Scientist: The target is a SprT-like domain-containing protein, with this sequence: MRTEKTVDDLCRKWQTLLRLRDWDIHVELFSAREFSEEDRQGEVFYDISTGQAIIHLLDVDAKLDTPFPYDLEKVLVHELLHLHFAIFEPEKEDSLRHDLWERTVEKMAQVMLRLHRQDNTEDGGR

The starting minibinder is: MKTAKEIKKEMVRKKSKQIKKLLDEGATDEEVDKFGKGNGMPKKMINKIKEAIKKGKTLEEIVEEV

Predicted complex (target, then binder):
Amino acid sequence: MRTEKTVDDLCRKWQTLLRLRDWDIHVELFSAREFSEEDRQGEVFYDISTGQAIIHLLDVDAKLDTPFPYDLEKVLVHELLHLHFAIFEPEKEDSLRHDLWERTVEKMAQVMLRLHRQDNTEDGGR
Amino acid sequence: MKTAKEIKKEMVRKKSKQIKKLLDEGATDEEVDKFGKGNGMPKKMINKIKEAIKKGKTLEEIVEEV
């Protein structure tokens, strides 16, 4: 179980790694019921003009109805990357362009996390 | 240092003012949804703000509700 302080530290780390230190970002842990959409693991509320953002992450103790494991750090990276790609988000949510935009953000989050974890494993001598 | 709740309330107030202005100027629900999505708002928040405005709630009431 991660505390809010531990999640805040994780957010500061990834803000540095993703060059988002100019953003004022806060993370809140949500239960599954608090999200607007079923099976959602993360979301972000942001304002580009002020550089402020609130990220909602699914609490790690929440039970998920999915065969895939929950990875809070990956979800955090995904939501942070939205802050870089927000200006390119297509207006039409039900469109191929919007699907491709979302998939691109997710792929980038997965790649960046994998490389980061591989680097730490080599440095730490697993 | 401002708390996450204080920052969230400031952001909600700003976005609610913008949505209210759009609705006062004749924007459709779809146009408000597009505005909210393009301005960093979760869908649930957009819907709550629209409903509160339709009920005639003040900005202060909306900030406390959302």

Colleague: All structures and outcomes here are computed, with each effect judged by comparing predicted interfaces, not by measurement.

Scientist: What does Gly40Trp do in the binder's loop?

Colleague: It is predicted to bind far more weakly. Gly40 makes a backbone-to-backbone hydrogen bond with the target's Tyr46, whereas the tryptophan variant has no reliable placement on the target. Such a close approach of backbones may leave no room for a large ring.

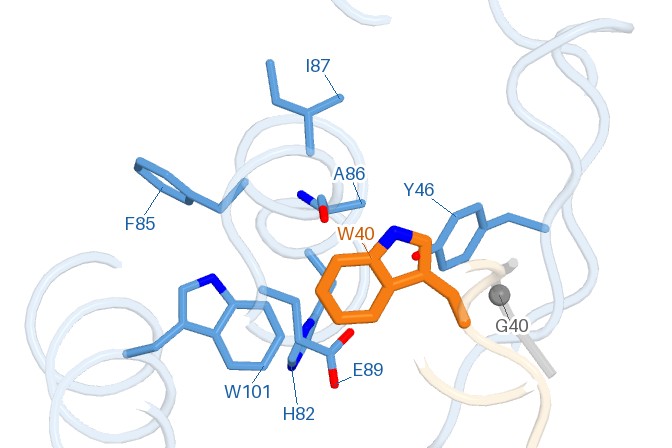
Gly40Trp overlaid on the parent's pose near target Tyr46, Glu89 and Trp101, with the old residue gray, the new one orange and the target's residues blue. Each close-up shows one of several predicted models, with close polar atoms joined by dashes; some don't hold up in repeat predictions, and the text doesn't count them.

Scientist: And Pro42Met, in the same loop?

Colleague: That is expected to reduce affinity sharply. Pro42 rests against the target's Glu43 and Phe45, and with methionine the binding arrangement becomes uncertain. Proline's ring restricts the backbone, so it may shape the loop in a way a flexible chain cannot.

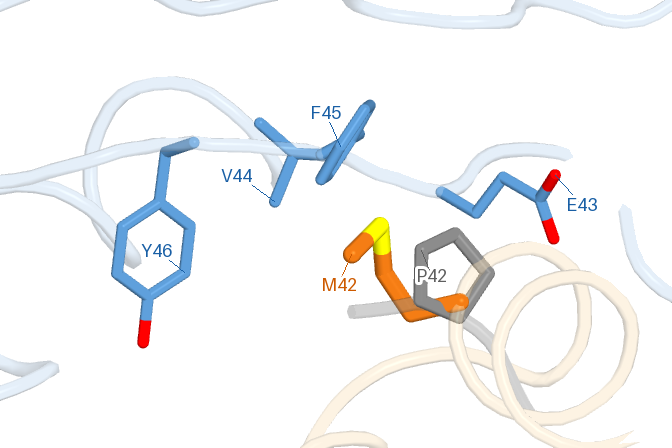
Pro42Met overlaid on the parent's pose, beside target Glu43 and Phe45.

Scientist: What about Met41Phe, between those positions?

Colleague: It scores below the parent sequence. Either side chain touches the target's Phe45, but with phenylalanine the binder's Val12 and Lys15 lose their contact with that ring. The rigid newcomer may disturb packing that the pliable methionine allows.

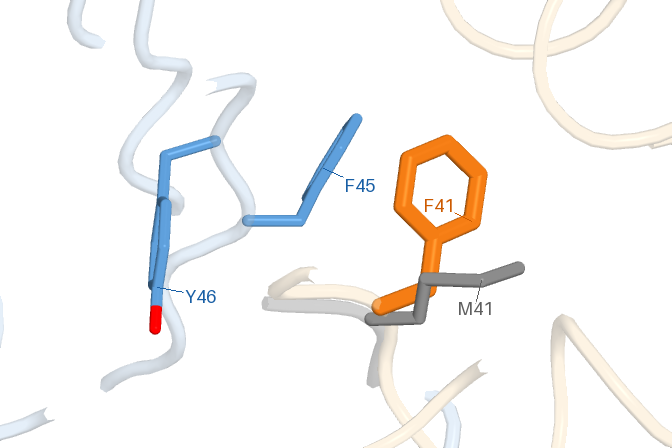
Met41Phe with target Phe45 and Tyr46.

Scientist: How does Met11Phe fare in the first helix?

Colleague: It is predicted to destabilize the complex severely. Met11 nestles among the target's Phe45, Tyr46, Gln52 and Ile54, while the variant cannot be positioned with confidence. Both residues are hydrophobic, so shape is the likely problem: methionine can bend to fit the surface of these strands.

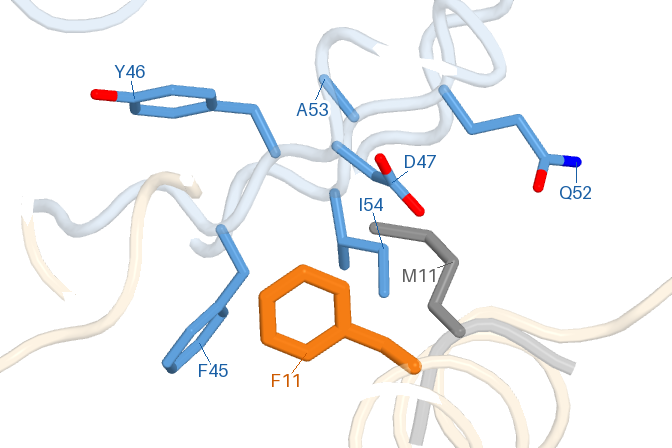
Met11Phe with target Phe45, Tyr46, Gln52 and Ile54.

Scientist: Back in the loop, what happens with Gly40Val?

Colleague: It is expected to hurt. Glycine's backbone bond to the target's Tyr46 gives way to an uncertain docking. Valine is much smaller than tryptophan, but it branches beside the backbone and disfavors conformations that glycine adopts easily.

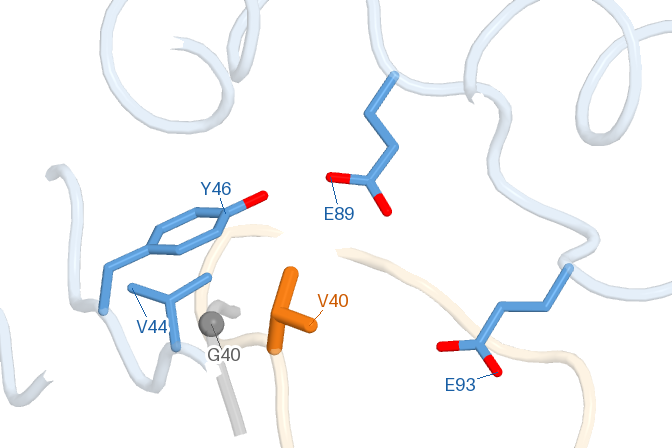
Gly40Val with target Val44, Tyr46 and Glu89.

Scientist: What does Lys44Met do in the third helix?

Colleague: This variant is predicted to bind more tightly. Lys44 only grazes the target's Glu34, Phe35 and Ser36, whereas methionine settles against Ser36 and Glu37. An uncharged chain may lie there more easily, since it has no charge to keep hydrated. Met44 enters the parent sequence.

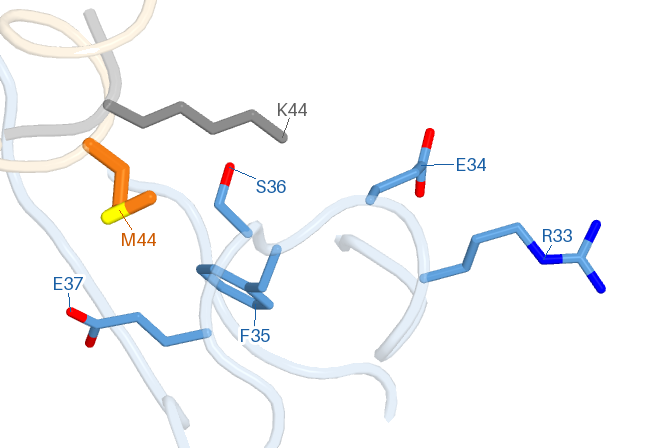
Lys44Met with the target's Arg33 to Glu37 stretch.

Scientist: And Lys37Glu, in the second helix?

Colleague: It scores below the new parent sequence. Lys37 lies against the target's Glu89 and Glu93, forming a salt bridge with Glu89. Glutamate keeps no lasting contact, probably because this acidic patch repels it. Lysine stays.

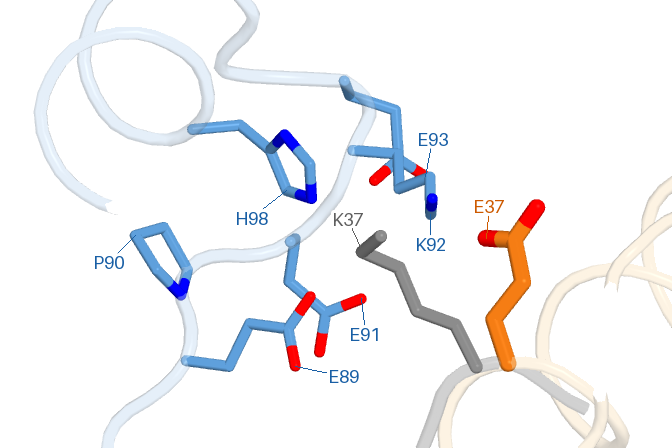
Lys37Glu with target Glu89, Glu91 and Glu93.

Scientist: How does Gly40Val do with Met44 in place?

Colleague: It is predicted to bind much more weakly. The parent sequence has the backbone bond to the target's Tyr46, and the variant again finds no dependable position. The new contact from the third helix does not appear to compensate.

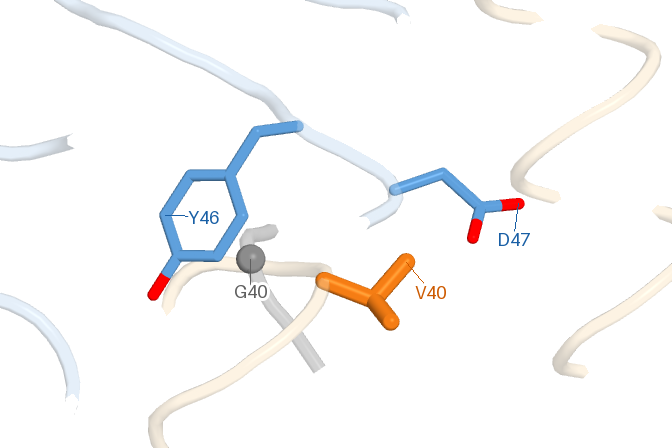
Gly40Val with target Tyr46 and Asp47.

Scientist: What about Val12Ile, in the first helix?

Colleague: That replacement is expected to enhance affinity. Both residues lean on the target's Phe45, and isoleucine's extra carbon may fit the ring more snugly. The binder's Lys8 also gains a salt bridge with the target's Glu28, so the benefit could be partly indirect. Ile12 is carried forward.

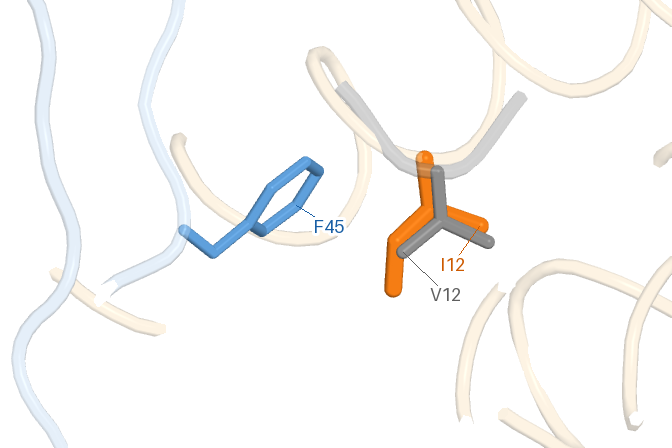
Val12Ile with target Phe45.

Scientist: One helical turn along, what does Lys15Arg do?

Colleague: It is predicted to stabilize the complex. Arginine, like lysine, touches the target's Phe45 and forms a salt bridge with Asp47. The contacts show no new partner to explain the gain, though arginine's flat, charged end is generally well suited to carboxylates and aromatic rings. The parent sequence now carries Met44, Ile12 and Arg15.

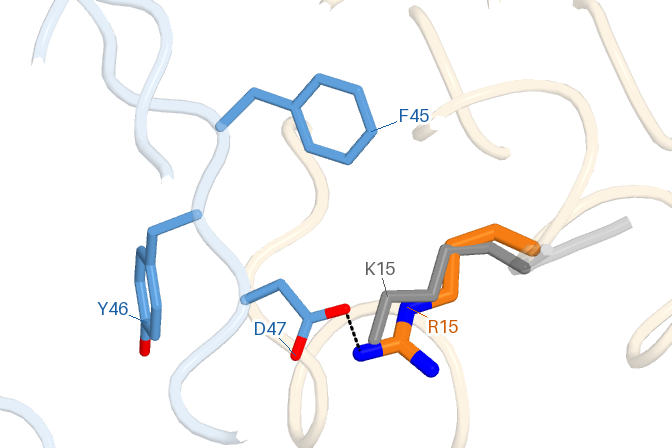
Lys15Arg with target Phe45, Tyr46 and Asp47.

Scientist: And Lys14Asn, next door?

Colleague: Weaker binding is predicted. Lys14 forms a salt bridge with the target's Asp47 and a hydrogen bond with Ser49, and the shorter, neutral asparagine sustains neither. The binder's Lys34 picks up a contact with the target's Glu91, apparently too little to make up the loss.

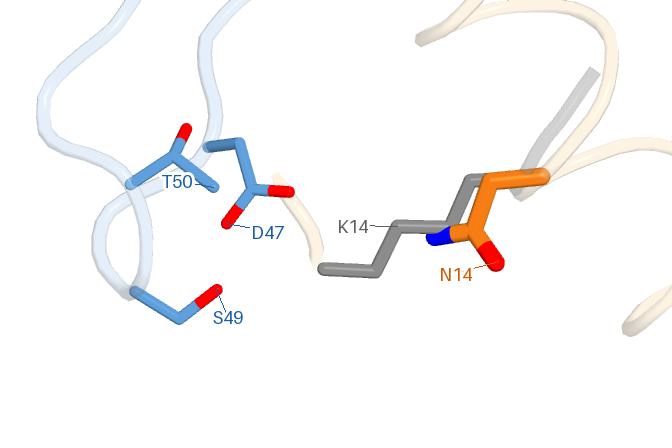
Lys14Asn with target Asp47, Ser49 and Thr50.

Scientist: What happens with the longer amide, Lys14Gln?

Colleague: It is also expected to reduce affinity. Glutamine holds on to neither Asp47 nor Ser49 of the target, although the binder's Lys37 gains a contact with the target's Glu91. Taken together, the amides suggest that polarity is insufficient here, and that lysine's charge, perhaps with its reach, is what counts.

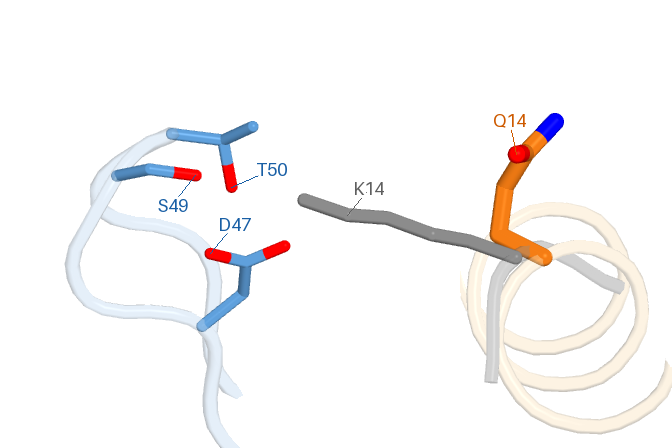
Lys14Gln with target Asp47, Ser49 and Thr50.

Scientist: How does Ile7Val compare, earlier in that helix?

Colleague: It scores about level with the parent sequence. Ile7 touches the target's His26, while valine touches His26, Gln52 and Ile54, and the binder's Lys34 meets the target's Glu91. A wider set of contacts need not mean a better interface, and either branched residue seems acceptable. Ile7 stays.

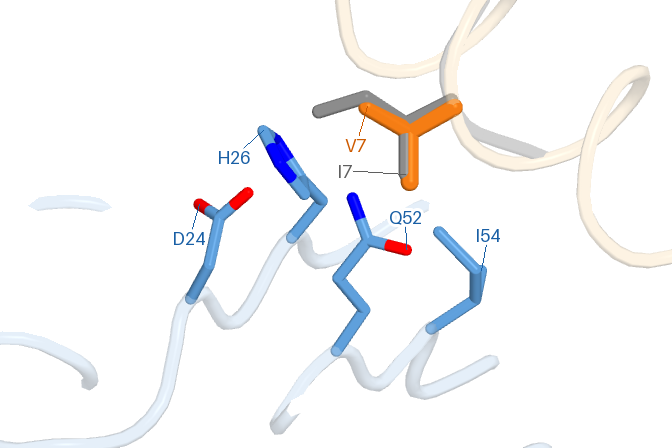
Ile7Val with target His26, Gln52 and Ile54.

Scientist: What does Gly40Val do now that Ile12 and Arg15 are present?

Colleague: It is expected to hurt badly. Glycine still bonds to the backbone of the target's Tyr46, and valine still leaves the complex poorly defined. The changes in the first helix do not seem to ease the loop's requirements.

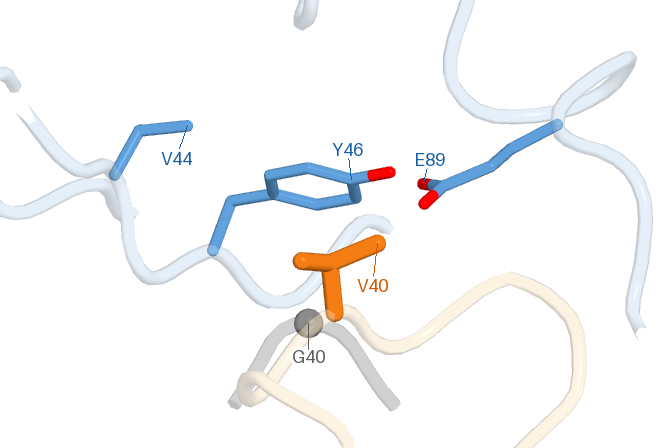
Gly40Val with target Val44, Tyr46 and Glu89.

Scientist: And Lys5Arg, near the binder's N-terminus?

Colleague: Predicted affinity is essentially unchanged. Lys5 has a salt bridge with the target's Glu28, whereas arginine makes no persistent contact, and the binder's Lys34 gains one with the target's Glu91. The bridge may contribute little, or the changes may offset each other. Lys5 is retained.

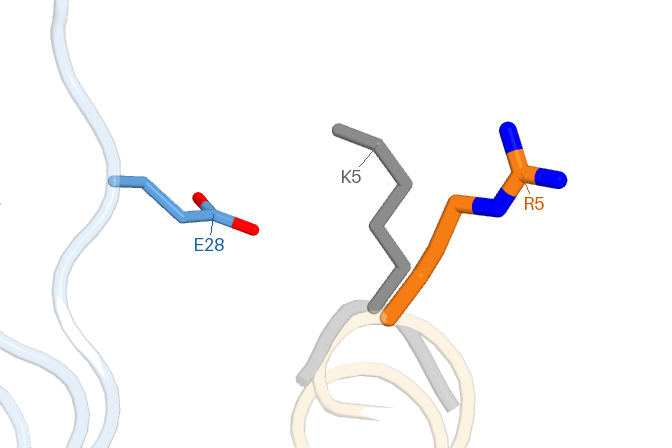
Lys5Arg with target Glu28.

Scientist: What about Asn39His, at the end of the second helix?

Colleague: It is expected neither to help nor to hurt. Asparagine and histidine both just brush the target's Tyr46, so this side chain probably matters little to the interface. The parent sequence keeps Asn39.

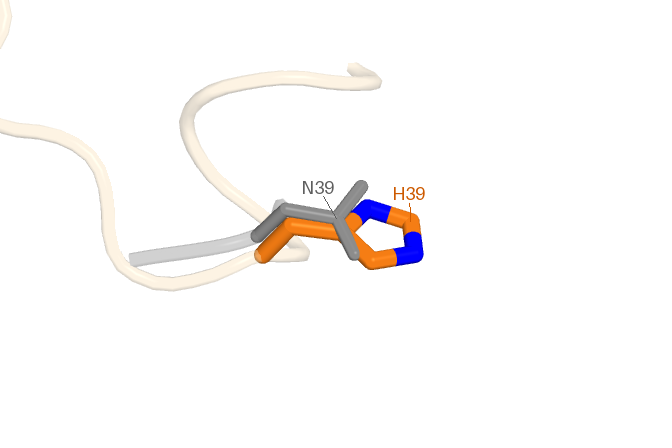
Asn39His, with no target residue near enough to be drawn.

Scientist: And Gly40Arg?

Colleague: It scores far below the parent sequence. In place of glycine's backbone bond with the target's Tyr46, there is no trustworthy binding arrangement. Aromatic, branched and long charged side chains all fare poorly here, which suggests a need for glycine's small size or backbone freedom.

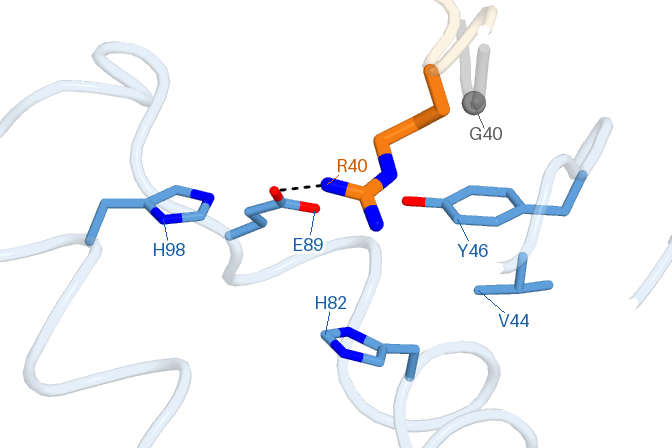
Gly40Arg with target Val44, Tyr46 and Glu89.

Scientist: Which design comes out best overall?

Colleague: The one combining Val12Ile, Lys15Arg and Lys44Met. It scores far above the starting design, and its interface is predicted with confidence. Its sequence is: MKTAKEIKKEMIRKRSKQIKKLLDEGATDEEVDKFGKGNGMPKMMINKIKEAIKKGKTLEEIVEEV

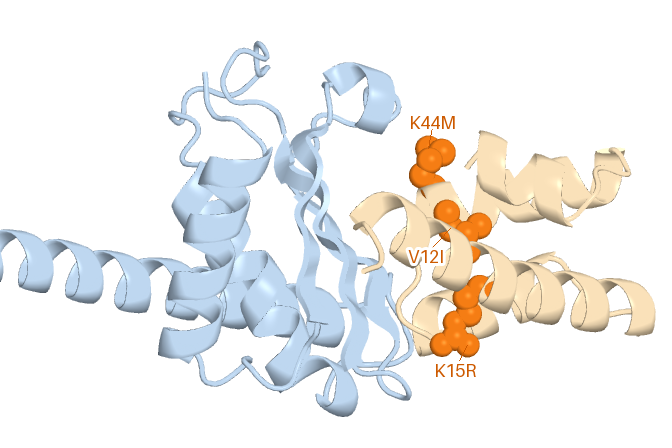
The whole final complex, with the target pale blue, the binder pale orange and the side chains that differ from the start as orange spheres.

Scientist: So what does this target want from a binder?

Colleague: The predictions favor closely fitted packing around the target's Phe45, supplied by the binder's Met11, Ile12, Arg15, Met41, Pro42 and Met45. Flexible methionine is preferred to phenylalanine at 11 and 41, isoleucine to valine at 12, and proline to methionine at 42. Binder position 40 favors glycine, whose backbone pairs with the target's Tyr46.

Around that core, they favor positive charges facing the target's acids: Lys14 and Arg15 at Asp47, and Lys37 by Glu89 and Glu93. The binder's Lys8 also bridges to the target's Glu28, though no replacement probes it. Methionine suits binder position 44, against the target's Ser36, while 5, 7 and 39 tolerate the modest changes tried.

The predictions argue against adding a side chain at binder position 40, putting aromatic bulk at 11 or 41, giving up the proline at 42, neutralizing 14 or reversing the charge at 37.